Substitutions in a nanobody against a Lachnospiraceae helix-turn-helix protein

The starting design was a 113-residue nanobody that lay against a helix-turn-helix protein from Lachnospiraceae, mainly through its CDR2 loop. The structures were modeled and the effects on binding estimated from them, without experimental testing. Numbering is sequential along each chain.

Target: MYKNIDMTKTGILLKETIKKGGYTVKDIQKILHLSCPQPIYRWFKGNVLPSVDHLYVLSKLLGMHMEDLLVTEQEDISLTELCIDRISDHKWLYEYRTRLCVKECA

Starting nanobody: DVQLQASGGGSVQAGGSLRLSCVASQNISEFLGVGWYRQVPGSQRERVALIVGHLTLNAGSVEGRFTISRDNAKNSIYLQMNNLKPEDSAVYYCRALNGGFYWGQGTQVTVSS

The predicted pose of the binder on its target:
Amino acid sequence: MYKNIDMTKTGILLKETIKKGGYTVKDIQKILHLSCPQPIYRWFKGNVLPSVDHLYVLSKLLGMHMEDLLVTEQEDISLTELCIDRISDHKWLYEYRTRLCVKECA
Amino acid sequence: DVQLQASGGGSVQAGGSLRLSCVASQNISEFLGVGWYRQVPGSQRERVALIVGHLTLNAGSVEGRFTISRDNAKNSIYLQMNNLKPEDSAVYYCRALNGGFYWGQGTQVTVSS
């Protein structure tokens, strides 16, 4: 049985993916021909999903499958590496290194 | 399209560990994200683990047991699988998210009870 889309987690993933792709909210607003940025902020907050049309354009813009931009209720999302002064080397220590990445935050 | 070669699969008894590796033909440092997926014949392919920027996603079924990592210097992506269960048996695939829409060859993981 398929699981529902988790709107909050999807908003978190969308925000990170857009940022990593080098786009600002203003860039996305312009590309999608939105009159204001509020729909994008609503996506990030998990209040609404992008429309199918917007999700399609995002997938092409980012070079990802539409499905890759979504998170289901069965999936867990965490910060891989958080910029906090509690830094530890993590490669072979993932289980030992607790929850946070700290070096790559700016 | 980026070509990715997954390896490290095999047979193991329940409770065992395996480490999957995936080597890219091109520089992976510029990808938006990297991930591992798996598929049992007759089922849909499912996302197992994903790294995008500062975020990691894990399937709930592998939380605490599987760890995804990347080594940009070696153009490599890893999946450390601990406490393996029979339901983890599948073909595992790796993919760079913005490296095209191509699925490469997978590596078979078989966990016997």

Binder residues 54 to 60 paired backbone to backbone with the target stretch from Gln74 to Thr80, while binder Val52 and Leu55 rested on the helix carrying target Leu13 and Glu16. CDR1 and CDR3 met target Met64, and binder Tyr37, Arg47 and Arg95 bonded to target Asp68. Each mutant was made from, and compared with, the best design so far, termed the parent sequence.

Ala59Leu + Arg95Val altered a CDR2 alanine that grazed target Gln74 and Glu75 and a CDR3 arginine salt-bridged to target Asp68. The mutant was predicted to associate far less readily than the parent sequence. No reliable pose emerged, so added bulk and lost charge could not be assessed separately.

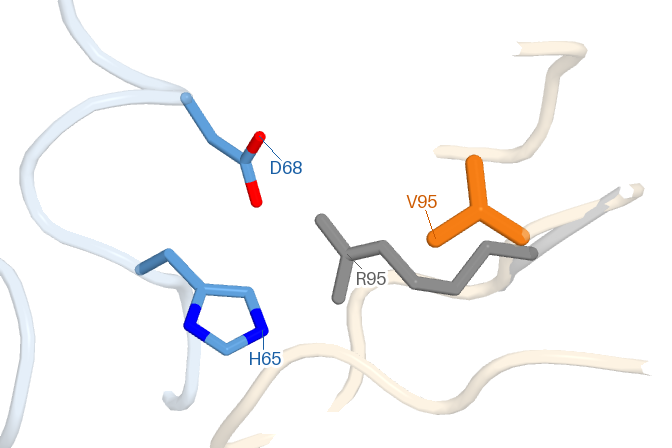
Arg95Val overlaid on the parent pose near target His65 and Asp68, with the old side chain gray, the new one orange and target residues blue. Dashes in these pictures mark polar contacts in a single prediction; the description keeps to bonds found in a majority of the models.

In Val52Asn + Asn98Met, the CDR2 valine had packed against target Leu13, Glu16 and Thr17, and the CDR3 asparagine had brushed target Leu62 and Gly63. Predicted binding was about equivalent, and the parent sequence was retained. Asn52 hydrogen-bonded to target Thr17, and Met98 covered target Thr17, Leu62 and Met64. However, the pose shifted and binder Leu32 and Arg47 lost contacts, so gains and losses may have canceled.

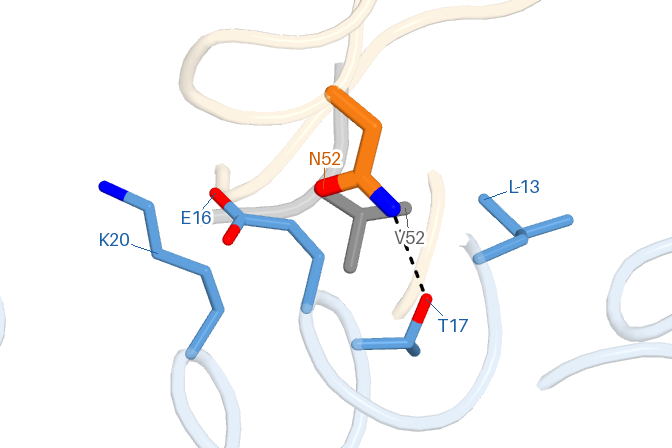
Val52Asn beside target Leu13, Glu16, Thr17 and Lys20.

Leu55Phe + Arg95Trp placed aromatic rings where the CDR2 leucine had contacted target Ile12, Glu16 and Thr80 and the arginine had paired with target Asp68. The modeled complex was far less stable. It had no dependable pose; crowding by the larger rings was one possible cause.

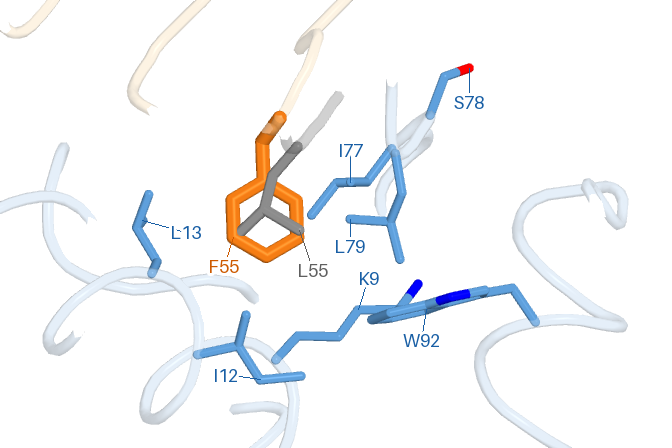
Leu55Phe near target Ile12, Leu13, Ile77 and Leu79.

Thr56Ile + Phe101Tyr replaced a CDR2 threonine hydrogen-bonded to target Ser78 and Thr80 and a CDR3 phenylalanine lying on target Met64 and His65. This mutant was a stronger predicted binder and became the parent sequence. Ile56 kept the backbone bond to Ser78 and packed on Thr80, Tyr101 rested on His65, and binder Leu55 lost its bond to Thr80. Isoleucine, being branched and nonpolar, may have suited the strand pairing, although neither substitution was tested alone.

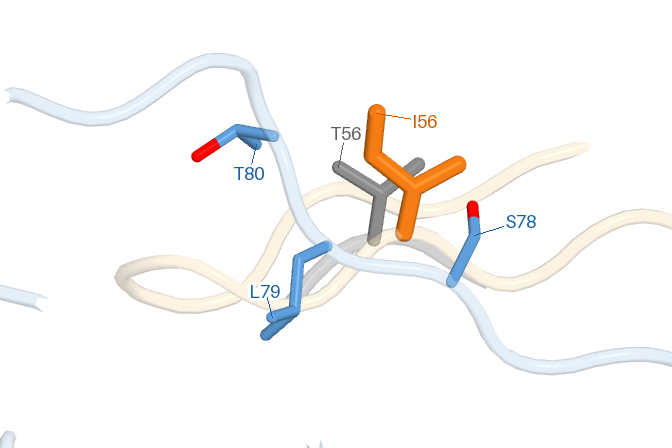
Thr56Ile beside target Ser78, Leu79 and Thr80.

Val52Ala + Leu57Arg changed two CDR2 residues, the valine on target Leu13 and Thr17 and the leucine on target Leu13, Val71 and Ile77. The mutant was predicted to perform far worse than the parent sequence. No pose was well supported, plausibly because one side chain shrank while the other brought charge into a hydrophobic patch.

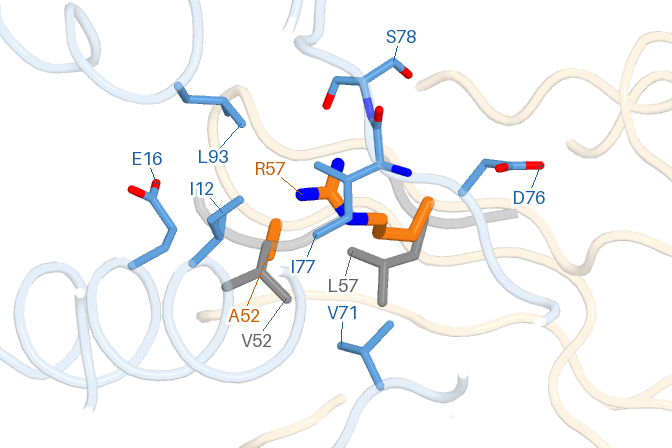
Val52Ala + Leu57Arg overlaid on the parent pose near target Ile12, Glu16, Val71 and Ile77.

In Gly53Asn + Arg95Gln, the CDR2 glycine had lightly touched target Glu16, Lys20 and Thr80, and the arginine had bonded to target His65 and Asp68. Predicted binding dropped sharply. The placement was uncertain; position 53 may have lacked room for a side chain, but the cause was unresolved.

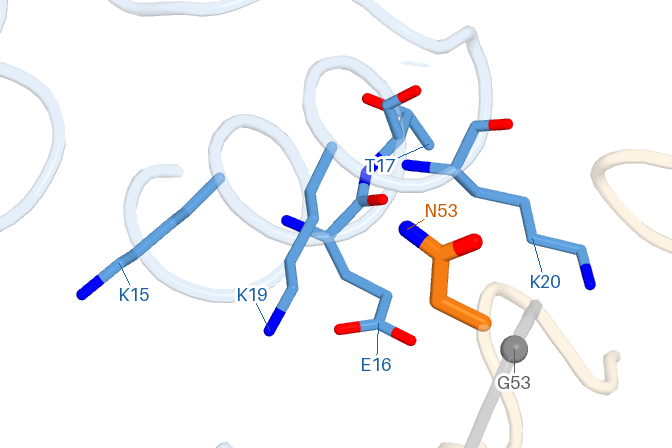
Gly53Asn overlaid on the parent pose near target Glu16, Thr17 and Lys20.

Arg95Asn + Tyr101Gln substituted amides for the arginine bonded to target His65 and Asp68 and the tyrosine lying on His65. The mutant was expected to associate much less readily. It adopted no convincing pose, perhaps partly because glutamine lacked the flat surface of the ring.

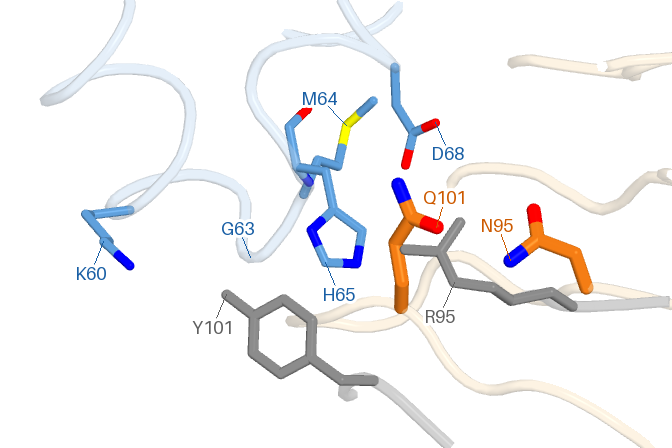
Arg95Asn + Tyr101Gln overlaid on the parent pose near target Met64, His65 and Asp68.

Asn58Leu + Gly99Asn involved a CDR2 asparagine paired through its backbone with target Asp76 and a CDR3 glycine without lasting target contact. Predicted binding was stronger, and both substitutions entered the parent sequence. Leu58 made the same backbone bond and Asn99 stayed clear of the target, so the contacts did not explain the gain.

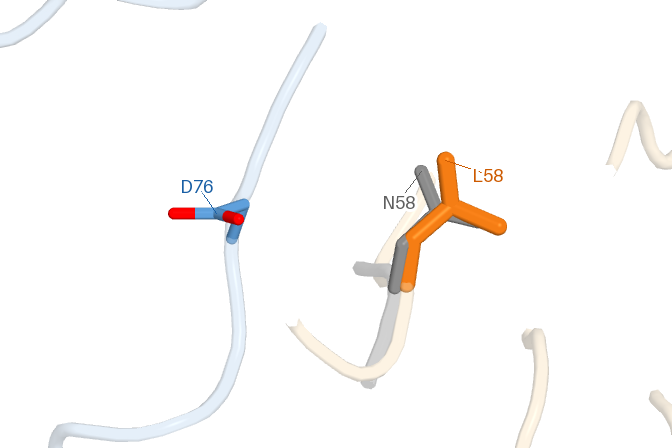
Asn58Leu beside target Asp76.

His54Asn + Leu55Thr replaced the CDR2 histidine, which bonded through its backbone to target Glu16 and Thr80 and touched target His90, and the leucine on target Ile12, Leu13 and Glu16. The complex was computed to be far less stable. The nanobody took a different pose, with Asn54 disengaged and Thr55 on target Lys30 and Ile31. The smaller polar pair apparently could not anchor the loop at its original site.

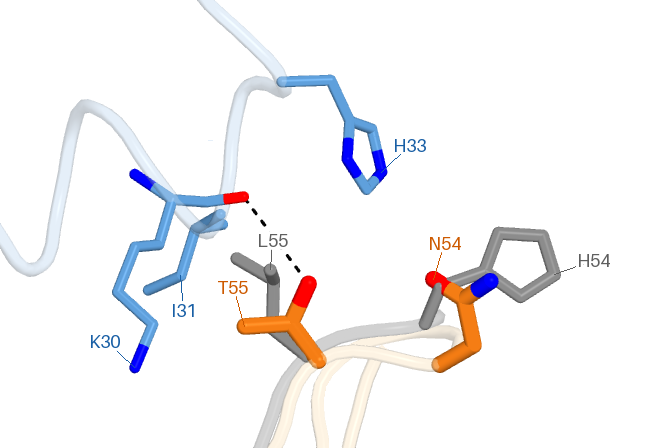
His54Asn + Leu55Thr, with the two binders overlaid, near target Lys30, Ile31 and His33.

His54Phe + Leu55Phe exchanged the same histidine, beside target Glu16, Thr80 and His90, and the same helix-facing leucine. The mutant was a weaker predicted binder. Phe54 kept the backbone bonds and reached target Cys83 and Leu93, while Phe55 extended to target Ile77, Leu79 and Leu93. Yet binder Val52 lost target Thr17, Leu57 lost target Leu13, and Arg95 lost target His65, suggesting that the rings displaced other parts of the interface.

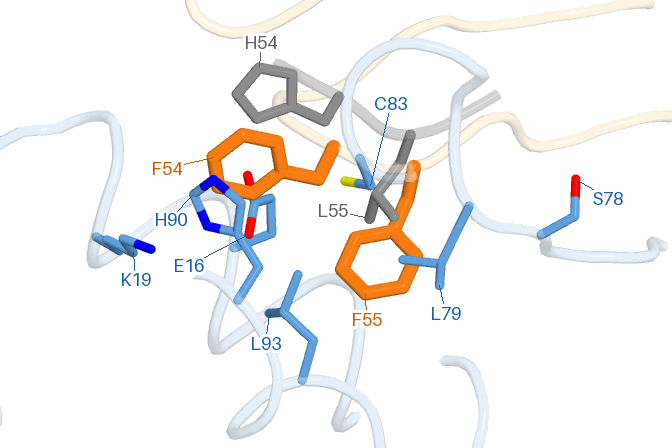
His54Phe + Leu55Phe among target Glu16, Leu79, Cys83, His90 and Leu93.

In Leu55Arg + Tyr101Thr, the leucine had lain on target Ile12, Leu13 and Glu16 and the tyrosine on target His65. The mutant was expected to perform far worse than the parent sequence. No credible pose was found, consistent with a charge entering a largely nonpolar site, loss of the ring, or both.

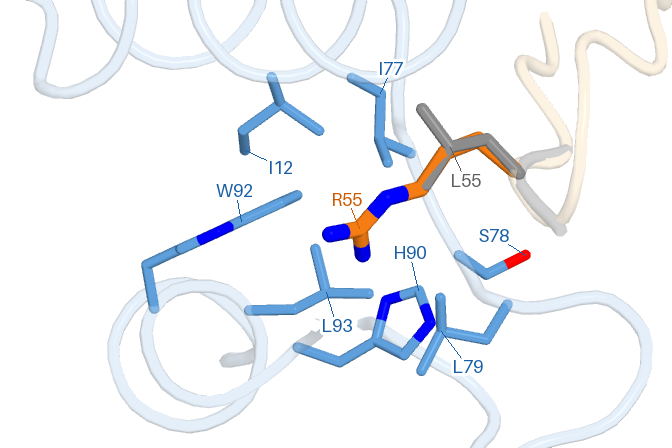
Leu55Arg overlaid on the parent pose near target Ile12, Ile77, Leu79 and Leu93.

Leu57Phe + Leu58Phe enlarged the leucine on target Leu13, Val71 and Ile77 and its neighbor, paired with target Asp76. Predicted binding fell. Phe57 kept the same partners, and Phe58 added packing on target Asp76, Ile77 and Ser78. The contacts gave no clear reason, though rigid rings may have fitted less well than leucines.

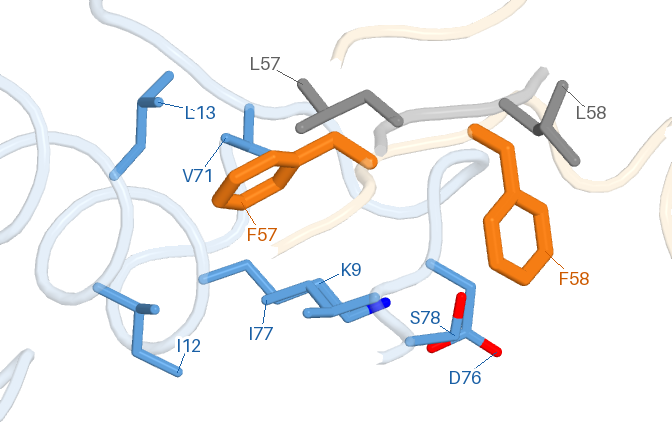
Leu57Phe + Leu58Phe beside target Leu13, Val71, Asp76, Ile77 and Ser78.

Leu57Asn + Leu58His put polar residues at the same positions, facing the target Leu13 patch and Asp76. The mutant was predicted to associate far less readily. His58 preserved the backbone pairing, but Asn57 gave up the hydrophobic packing for a hydrogen bond to the Asp76 backbone. New packing by binder Leu32, Leu50 and Leu55 apparently did not compensate.

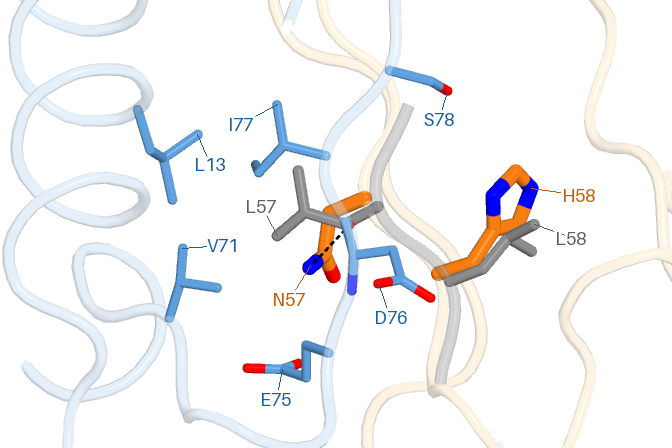
Leu57Asn + Leu58His near target Leu13, Val71, Asp76 and Ile77.

Leu57Arg + Arg95Lys altered the leucine on target Leu13, Val71 and Ile77 and the arginine bonded to target His65 and Asp68. Predicted binding was far weaker, with no settled pose. Since lysine preserved the charge at 95, Arg57 in the hydrophobic patch was the likelier cause.

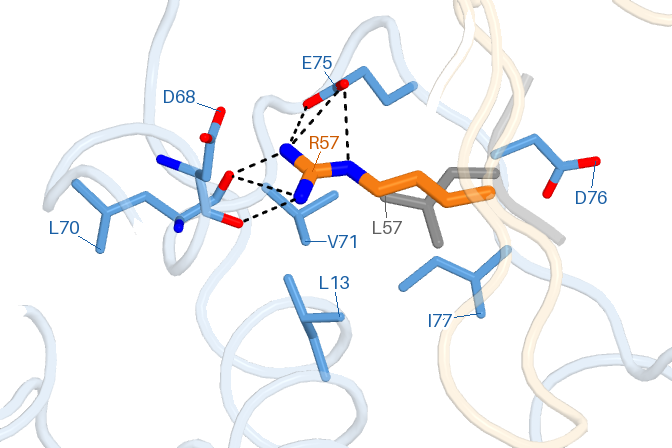
Leu57Arg near target Leu13, Val71 and Ile77.

Leu55Ser + Arg95Ser shortened the leucine on target Ile12, Leu13 and Glu16 and the arginine on target His65 and Asp68. The modeled complex was much less stable. Its pose was poorly defined, possibly because serine left the nonpolar site at 55 unfilled.

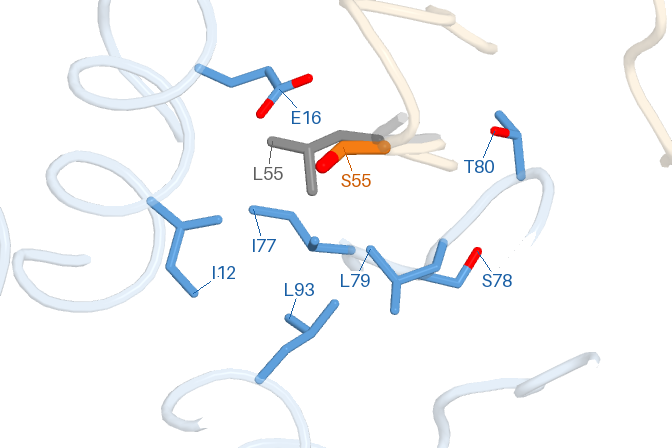
Leu55Ser overlaid on the parent pose near target Ile12, Glu16, Ile77 and Leu79.

Ser29Asp + Arg95Thr changed a CDR1 serine that skimmed target Lys20 and the arginine bonded to target His65 and Asp68. The mutant was a stronger predicted binder and became the parent sequence. Asp29 formed a backbone hydrogen bond with Lys20, whose positive charge may also have favored an acid nearby. Thr95 made no persistent contact, but binder Tyr101 gained packing on target Met64 and a bond to the His65 backbone. The salt bridge was therefore dispensable here, and earlier losses involving position 95 may have reflected the accompanying substitutions or the particular replacement.

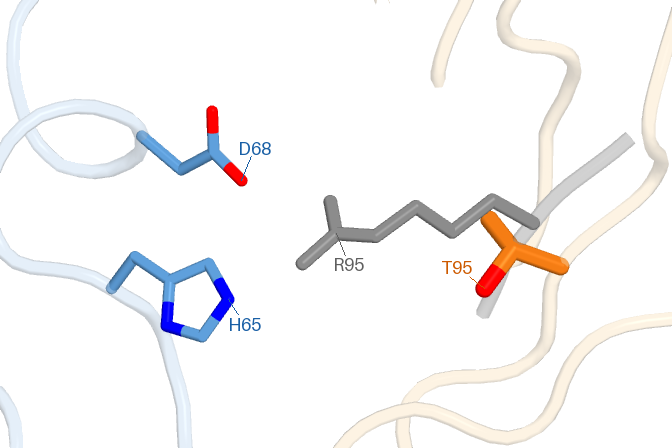
Arg95Thr near target His65 and Asp68.

In His54Asp + Tyr101Phe, the histidine had made backbone bonds to target Glu16 and Thr80, and the tyrosine had packed on target Met64 and His65 and hydrogen-bonded to His65 and Asp68. The mutant was predicted to perform far worse. Asp54 gained a salt bridge to target Arg86 and a bond to target His90, but sat close to the like-charged Glu16. Phe101 kept the packing without the hydrogen bonds. Repulsion, the missing hydroxyl or both probably outweighed the gains.

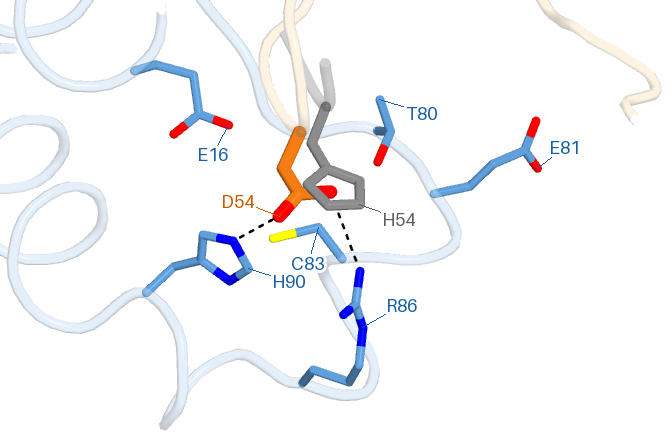
His54Asp among target Glu16, Thr80, Arg86 and His90.

The best design carried Ser29Asp + Thr56Ile + Asn58Leu + Arg95Thr + Gly99Asn + Phe101Tyr. It had a confidently modeled interface and was predicted to bind far better than the starting design.

Final nanobody: DVQLQASGGGSVQAGGSLRLSCVASQNIDEFLGVGWYRQVPGSQRERVALIVGHLILLAGSVEGRFTISRDNAKNSIYLQMNNLKPEDSAVYYCTALNNGYYWGQGTQVTVSS

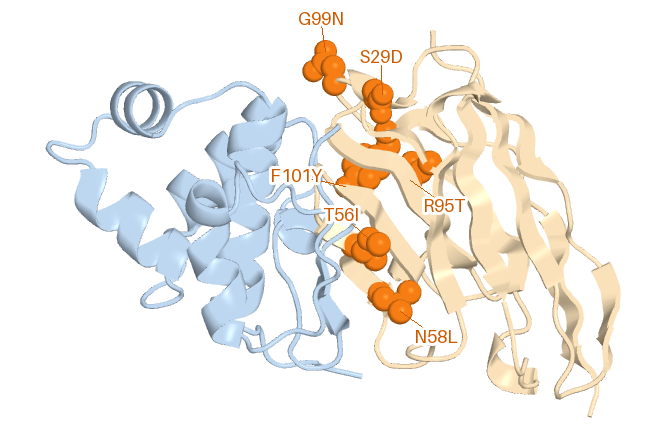
The final complex, with the target pale blue, the binder pale orange and side chains that differ from the start shown as orange spheres.

The predictions favored a binder whose CDR2 backbone paired with target Gln74, Asp76, Ser78 and Thr80, with histidine at 54 and aliphatic residues at 56 and 58. Leucines at binder positions 55 and 57 best suited the hydrophobic surface around target Ile12, Leu13, Val71 and Ile77. Binder Val52 and Leu32 added packing along the same helix, and Asp29 met target Lys20. Around target Met64, His65 and Asp68, the favored arrangement was Tyr101, offering both a ring and a hydroxyl, supported by Leu97 and framework Tyr37 and Arg47; position 95 did not require a charge. Because substitutions came in pairs, these preferences were inferences. The predictions argued against polar, charged or aromatic residues at 55 and 57, an acid at 54 beside target Glu16, and loss of the ring at 101.